Interviewer: The target is a C_GCAxxG_C_C family protein: MDHTKRAQALRDVKERHYNCCQAALLPFAEEQGLDHEDICRLAAQFGAGMRRGSVCGAATGGLMALGLLGADEETAVEFQRRFRARAGAMDCRDLLEAAQKQGEEKKPHCDRVVALAVALVDELTAGKER

The starting antibody Fv, numbered sequentially along each chain, is: VH: EVQLVQSGAEVKKPGESLKISCKGSGYSSRRNVIGWVRQMPGKGLEWMGIIIFIFQLARYSPSFQGQVTISADKSITTAYLQWSSLKASDTAMYYCARIIGIGNLGYWGQGTLVTVSS VL: DIVMTQTPLSSPVTLGQPASISCRSSQSLLDDAGIQLLSWLQQRPGQPPRLLIYDASDRFSGVPDRFSGSGAGTDFTLKISRVEAEDVGVYYCMQNYKRPFTFGGGTKVEIK

Structure prediction before any mutation:
């Protein structure tokens, strides 16, 4: 599965809203045969930085996906390091402030951060199948 | 390349137990979901259920719930299909398949013929 | 359970001519993200099934481009543009939208 493409398709749905955590997590959970609606409910409260501008929902969804894939603590720490390096921060509040200063609208910014989180899960779990 | 190799054909009597296997290679057991499919002689395909290796979690079609046990040994990348007491109606070809994407049966084993007769 | 209905039951075809197989589901197979969760399998005589088409229209790796899938919602079609001798077998549609996953009854393609 192209996880980034699936995540973007979920973000493009007009009939219902998929938050950043749901969009980052669902491609990996669905591939494992987990129920779509159960995962949506599990991840519902992590949008908008846990509804308070805290840790980015995309980063949270990525960490949850790593957990589903059996990644260890070292891998989870490395995800956070790479996420901070490429996104500039971990918190939704800080990421949105930086995007605003660069003239980027919220939706395109959030979609890009979801794509980053999904790509990082793919990077960090590649080659660990042996 | 992904390969699934199933255990050999079985001839059994009603009431006997049986465990057949599906050994995978060319991919990680950590990211492995294996489905089982029944094909009765001269008939079509029936989805029996899946085993999610990372969680050791089996999910069954309602028609097969309680009739079989699906399991896995992820250390040797092997899925199992098991009966505690075979019936003549269990005579069929049984396939394993590796799930790809969302529920797609992408790679198939060669099949295991199970014959149950008096 | 989602019922999958295939037609025809048998499709005798002259070598080199097209074949068309229909599959109808008892409910829509369209997911929220616009994916049609329908696949097509081929089972040659004496062989296990193999995946031909997934997501209604995407060819699986190694599948010749004479095989194409189309359709949406509840109505789907598999087409073989020019039937070859190796295409003899039974073709199944399968829905992977809702558990339990279910198959059509199969369509036998054979050479006249």

All structures here are modelled, so every effect on binding is a prediction, not a measurement.

The first step is VH Val33 to Trp. Would this variant bind better or worse than the start?

Designer: Far worse, by prediction. Valine rests against target Gln32, while the tryptophan variant has no reliable modelled pose. The large ring probably doesn't fit, and valine stays.

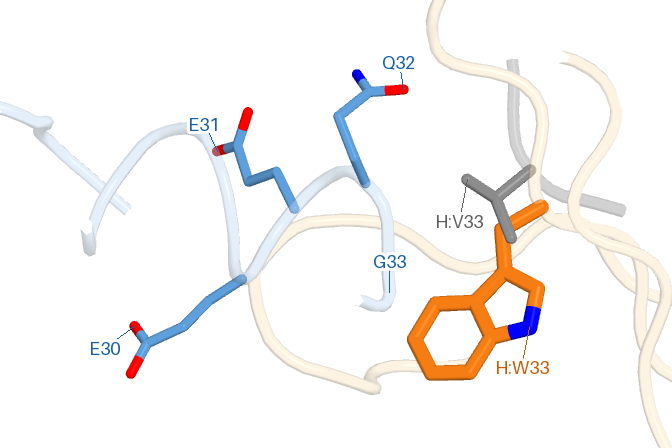
VH Val33 to Trp, with the old side chain gray, the new one orange, and target Glu30, Glu31, Gln32 and Gly33 blue. In every panel, a dashed line is a polar contact in that particular model; the description keeps to bonds found in a majority of the models.

Interviewer: Does VH Arg30 to Thr, together with VL Ile35 to Leu, make a poorer binder?

Designer: No, a better predicted binder, and both mutations carry forward. VH residue 30 only skims the target either way, while VL Leu35 packs against target Arg6, which isoleucine hardly reaches. That packing may help, but this step can't separate the two mutations.

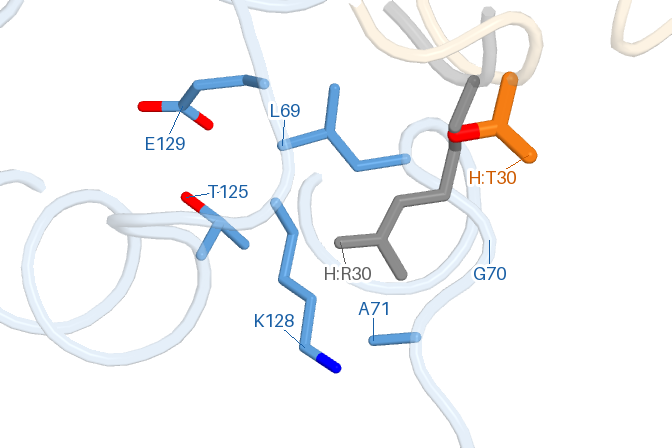
VH Arg30 to Thr, with target Leu69, Gly70, Thr125 and Lys128.

Interviewer: Would VL Asp31 to Gln be a gain or a loss for binding?

Designer: A predicted loss. Aspartate forms a salt bridge with target Arg6. Neutral glutamine instead touches and hydrogen-bonds to target His36. VL Asp32 gains a backbone hydrogen bond to Arg6, and VH Ile52 loses its packing against target Gly33. The new bonds apparently don't replace the charge pair, so aspartate stays.

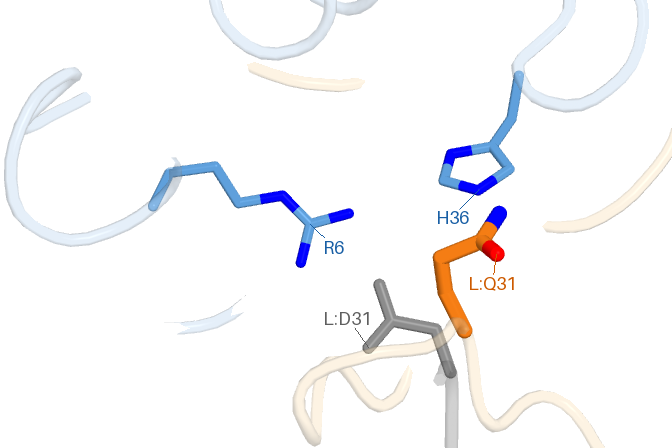
VL Asp31 to Gln, with target Arg6 and His36.

Interviewer: Would VH Phe55 to Leu bind better or worse than the best design so far?

Designer: Better in the prediction, so leucine is kept. Both side chains lie against target Leu34 and Leu68, and VH Ile52 loses its packing against target Gly33, so the contacts show no obvious gain. A smaller, flexible side chain may fit this hydrophobic patch more comfortably.

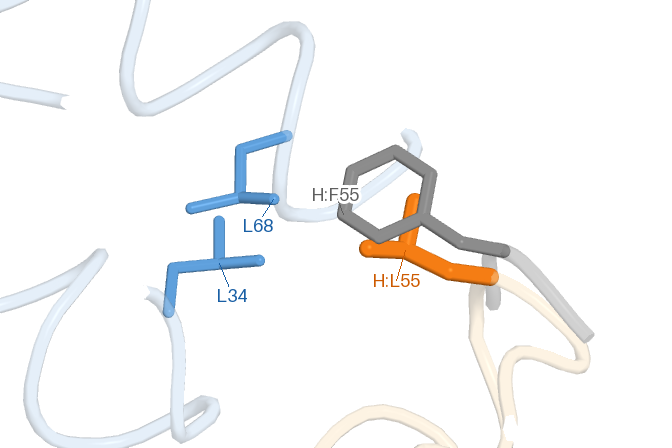
VH Phe55 to Leu, with target Leu34 and Leu68.

Interviewer: Is the VH Ser29 to Tyr variant a poorer binder?

Designer: Yes, it is predicted to be, and serine stays. Neither residue holds a steady contact with the target, so contacts don't explain it. The ring might disturb the shape of CDR-H1.

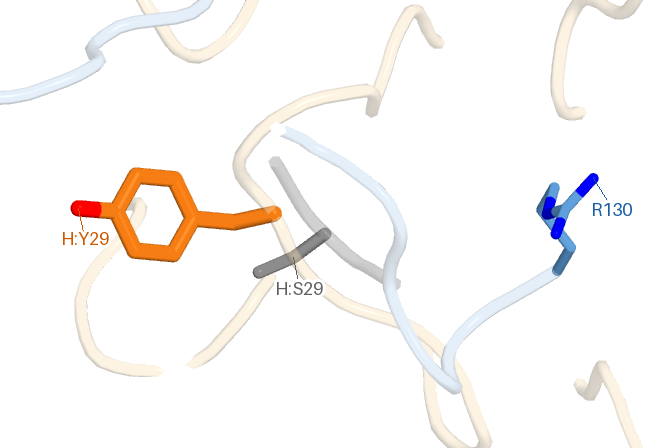
VH Ser29 to Tyr, with target Arg130.

Interviewer: Would VH Val33 to Asn be a gain or a loss?

Designer: A large predicted loss. Asparagine trades valine's packing against target Gln32 for a hydrogen bond to that residue's backbone, and VH Leu55 comes off target Leu68. Asparagine is close to valine in size, so polarity is a likely problem: the bond may not repay the cost of stripping water from the amide.

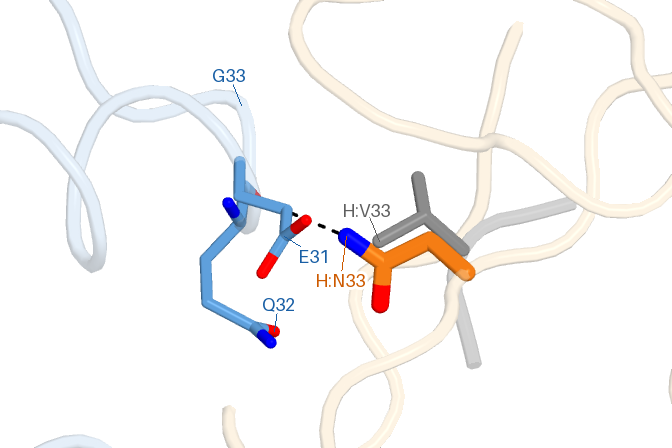
VH Val33 to Asn, with target Glu31, Gln32 and Gly33.

Interviewer: Does VH Ile50 to Thr bind better or worse?

Designer: Worse, as modelled. Isoleucine only grazes target Gly33, and threonine has no lasting contact. With so little contact at stake, isoleucine may matter more for supporting the surrounding binder residues.

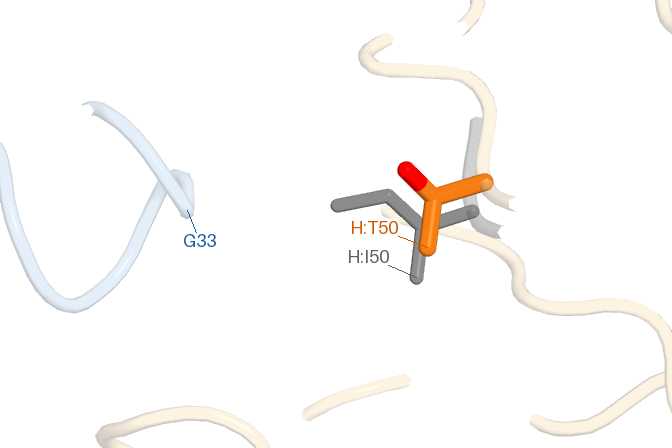
VH Ile50 to Thr, with target Gly33.

Interviewer: Does VH Ile54 to Leu, with VL Leu35 to Ile, give a poorer binder?

Designer: Yes, a poorer one by prediction, so neither is kept. VH residue 54 packs against target Leu69 either way. VL residue 35 largely withdraws from target Arg6, although VH Ile102 now reaches that arginine. The VL reversal could be responsible, but so could the changed branching in VH.

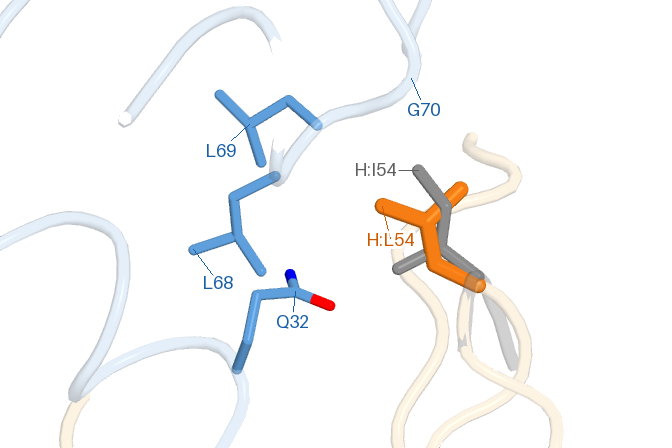
VH Ile54 to Leu, with target Gln32, Leu68, Leu69 and Gly70.

Interviewer: Is VH Ile50 to Asn a gain or a loss?

Designer: A computed loss. The faint touch on target Gly33 disappears, as it does with threonine. Both replacements are smaller and more polar, which suggests this position needs hydrophobic bulk.

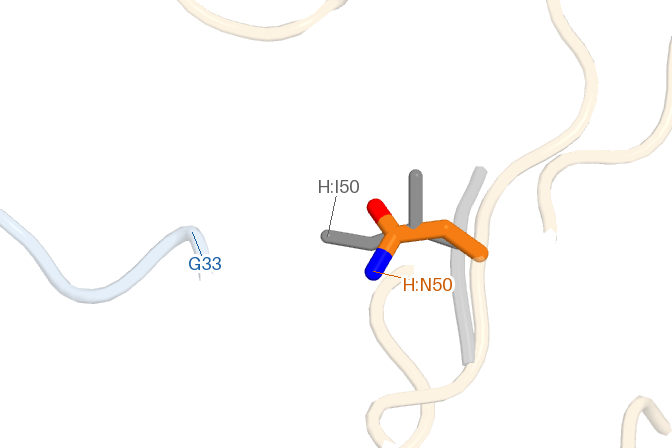
VH Ile50 to Asn, with target Gly33.

Interviewer: Would VH Val33 to Tyr bind better or worse?

Designer: Far worse, the prediction says. Where valine sits against target Gln32, the tyrosine variant can't be placed with confidence, so its contacts are unknown. Taken with tryptophan and asparagine, this points to a tight site for a small, nonpolar side chain.

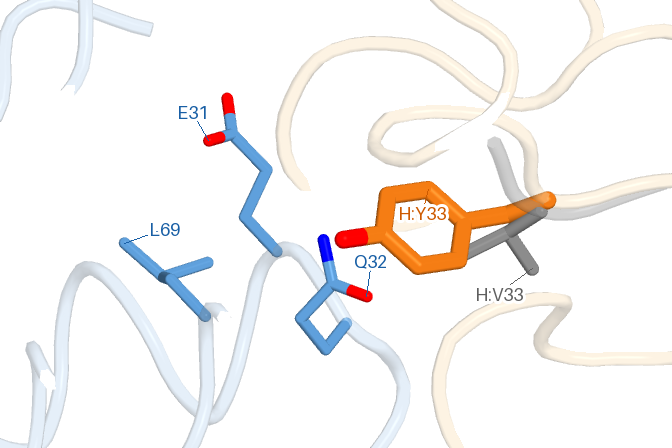
VH Val33 to Tyr, laid onto the earlier design's pose, with target Glu31, Gln32 and Leu69.

Interviewer: Is VH Thr30 to Arg a poorer binder than the best design so far?

Designer: No, it is predicted to be equivalent, and threonine stays. Threonine brushes target Lys128 and Glu129. Arginine packs against Glu129 and hydrogen-bonds to the backbone of target Gly70, with no net benefit. Since this undoes half of the second step at no apparent cost, VL Leu35 probably supplies that earlier gain.

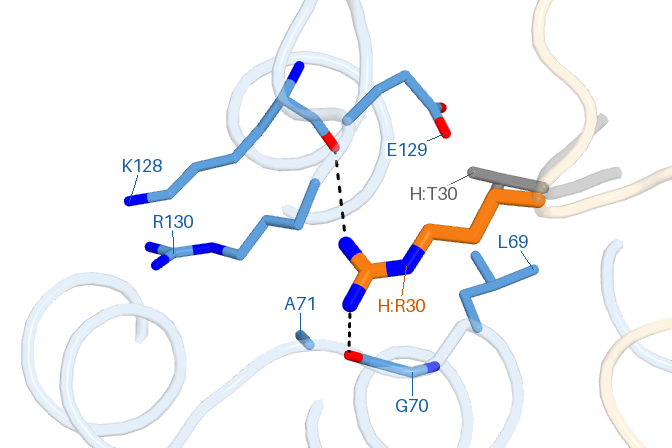
VH Thr30 to Arg, with target Gly70, Lys128 and Glu129.

Interviewer: Would VH Ser28 to Arg be a gain or a loss?

Designer: Neither, as computed, so serine remains. Serine lies against target Glu129, whereas arginine's backbone hydrogen-bonds to the backbone of target Arg130. That bond makes no use of the long, charged side chain, and the target's end may be too mobile to offer much grip.

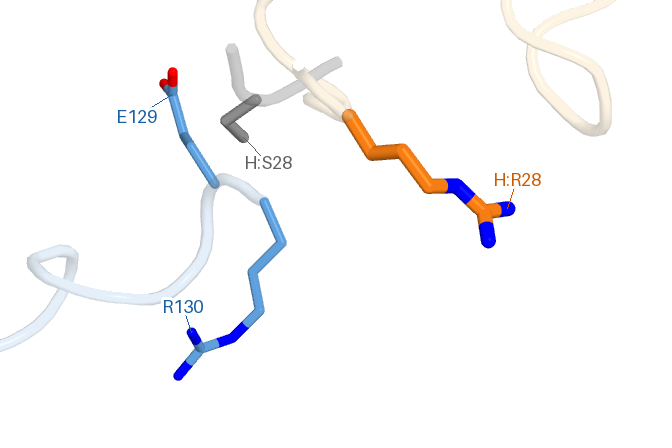
VH Ser28 to Arg, with target Glu129 and Arg130.

Interviewer: Would VH Ile102 to Trp bind better or worse?

Designer: It is expected to bind far worse. This CDR-H3 isoleucine nestles against target Met1 and Glu30, and with tryptophan no dependable pose emerges. The ring is plausibly too large for the space, so isoleucine stays.

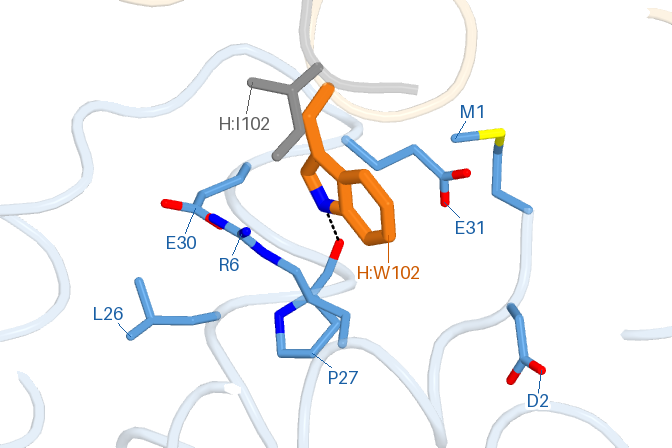
VH Ile102 to Trp, with target Met1, Arg6, Pro27 and Glu30.

Interviewer: Is the VH Gly101 to Asn variant a poorer binder?

Designer: No, an equivalent one by prediction. Glycine lightly touches target Met1, Glu30 and Glu31, and asparagine hydrogen-bonds to the Met1 backbone. That bond may merely replace one to water. Glycine is retained.

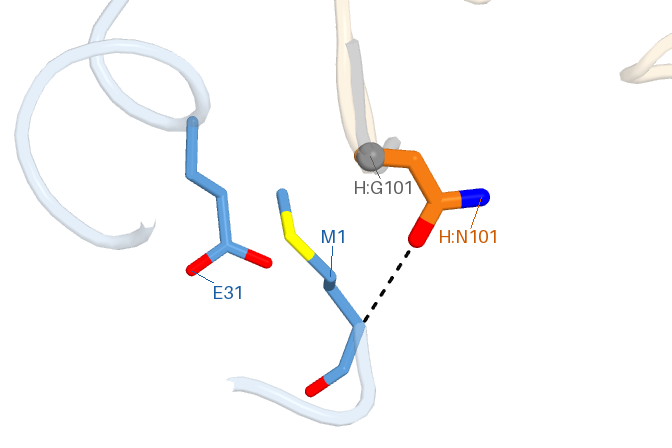
VH Gly101 to Asn, with target Met1 and Glu31.

Interviewer: Would VL Leu37 to His be a gain or a loss?

Designer: A predicted gain, and histidine joins the best design so far. Neither residue makes steady contact with the target, but VL Asp32 no longer sits close to target Glu37. The benefit may be indirect, with a shift in CDR-L1 easing repulsion between those negative charges.

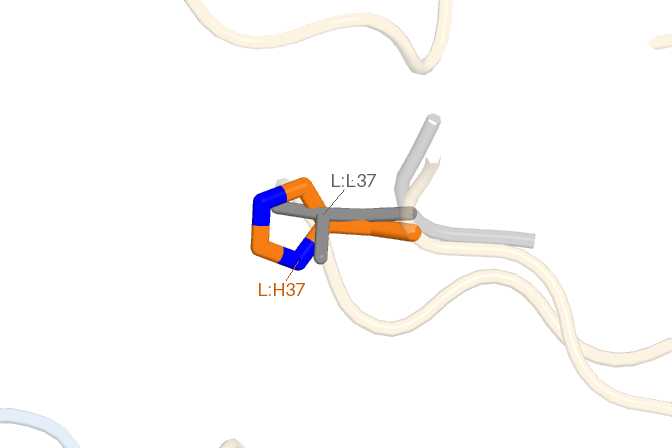
VL Leu37 to His, with no target residue close enough to be drawn.

Interviewer: Does VH Arg31 to Ser bind better or worse than that design?

Designer: Worse, as modelled. Arginine makes a backbone hydrogen bond to target Gln32, bonds to the backbones of target Leu69 and Thr125, and packs against both of those and Glu129. Serine scarcely reaches Gln32 and Leu69, and seems too short to sustain that network.

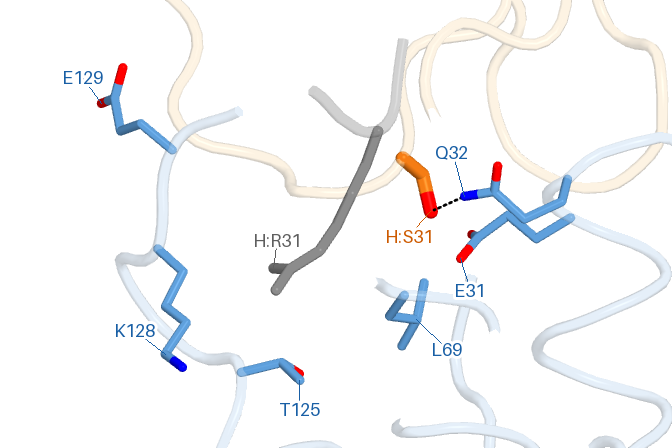
VH Arg31 to Ser, with target Gln32, Leu69, Thr125 and Glu129.

Interviewer: Does VH Arg31 to Gln, with VH Leu55 to Ile, make a poorer binder?

Designer: Yes, a poorer predicted binder, and neither is kept. Glutamine retains packing against target Leu69 but none of arginine's hydrogen bonds. VH Ile55 leaves target Leu68 and only grazes Leu34, although VH Ile54 picks up Leu68. Both mutated sites lose contacts, so neither can take the blame alone.

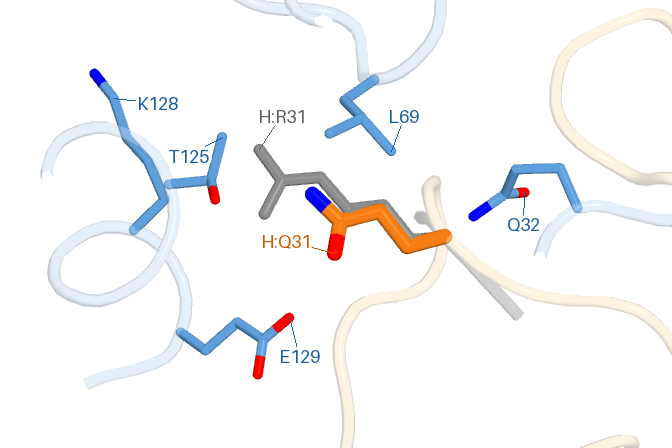
VH Arg31 to Gln, with target Gln32, Leu69, Thr125 and Glu129.

Interviewer: Which design ranks best overall?

Designer: The one with VH Arg30 to Thr, VH Phe55 to Leu, VL Ile35 to Leu and VL Leu37 to His. It is predicted to bind far better than the start, with a confidently modelled interface. Its sequence is: VH: EVQLVQSGAEVKKPGESLKISCKGSGYSSTRNVIGWVRQMPGKGLEWMGIIIFILQLARYSPSFQGQVTISADKSITTAYLQWSSLKASDTAMYYCARIIGIGNLGYWGQGTLVTVSS VL: DIVMTQTPLSSPVTLGQPASISCRSSQSLLDDAGLQHLSWLQQRPGQPPRLLIYDASDRFSGVPDRFSGSGAGTDFTLKISRVEAEDVGVYYCMQNYKRPFTFGGGTKVEIK

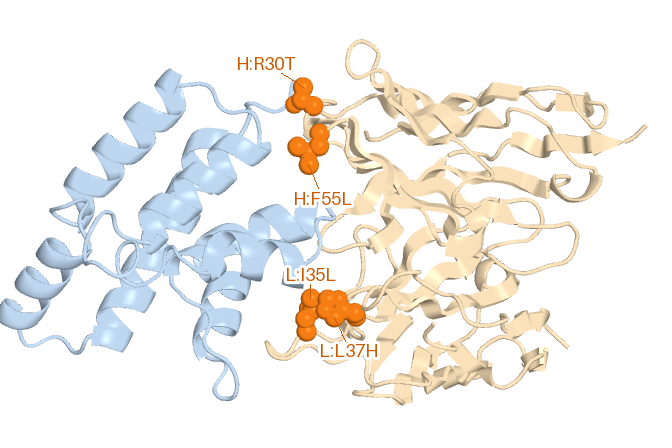
The whole final complex, with the target pale blue, the binder pale orange, and side chains that differ from the start as orange spheres.

Interviewer: What does this target want from a binder?

Designer: The predictions favor aliphatic side chains of modest size for packing: VH Val33 and Ile52 against target Gln32, VH Ile54 against target Leu69, VH Leu55 against target Leu34 and Leu68, and VH Ile102 against target Met1 and Glu30.

Among polar contacts, they favor the long VH Arg31 reaching the target backbone at Leu69 and Thr125, and the acidic VL Asp31 paired with target Arg6. VL Asp32 hydrogen-bonds to target Tyr18, VL Ala33 rests against target Ala9 and Leu10, and VL Arg99 bonds to the backbone of target Gly33, though no step varies those residues. In supporting positions, the predictions prefer hydrophobic VH Ile50, VL His37 and probably VL Leu35.

They argue against large rings at VH positions 29, 33 and 102, polar replacements at VH 33 and 50, shortening VH Arg31, neutralizing VL Asp31, and possibly placing an acid near target Glu37. An added hydrogen bond at VH 28, 30 or 101 brings no predicted gain by itself.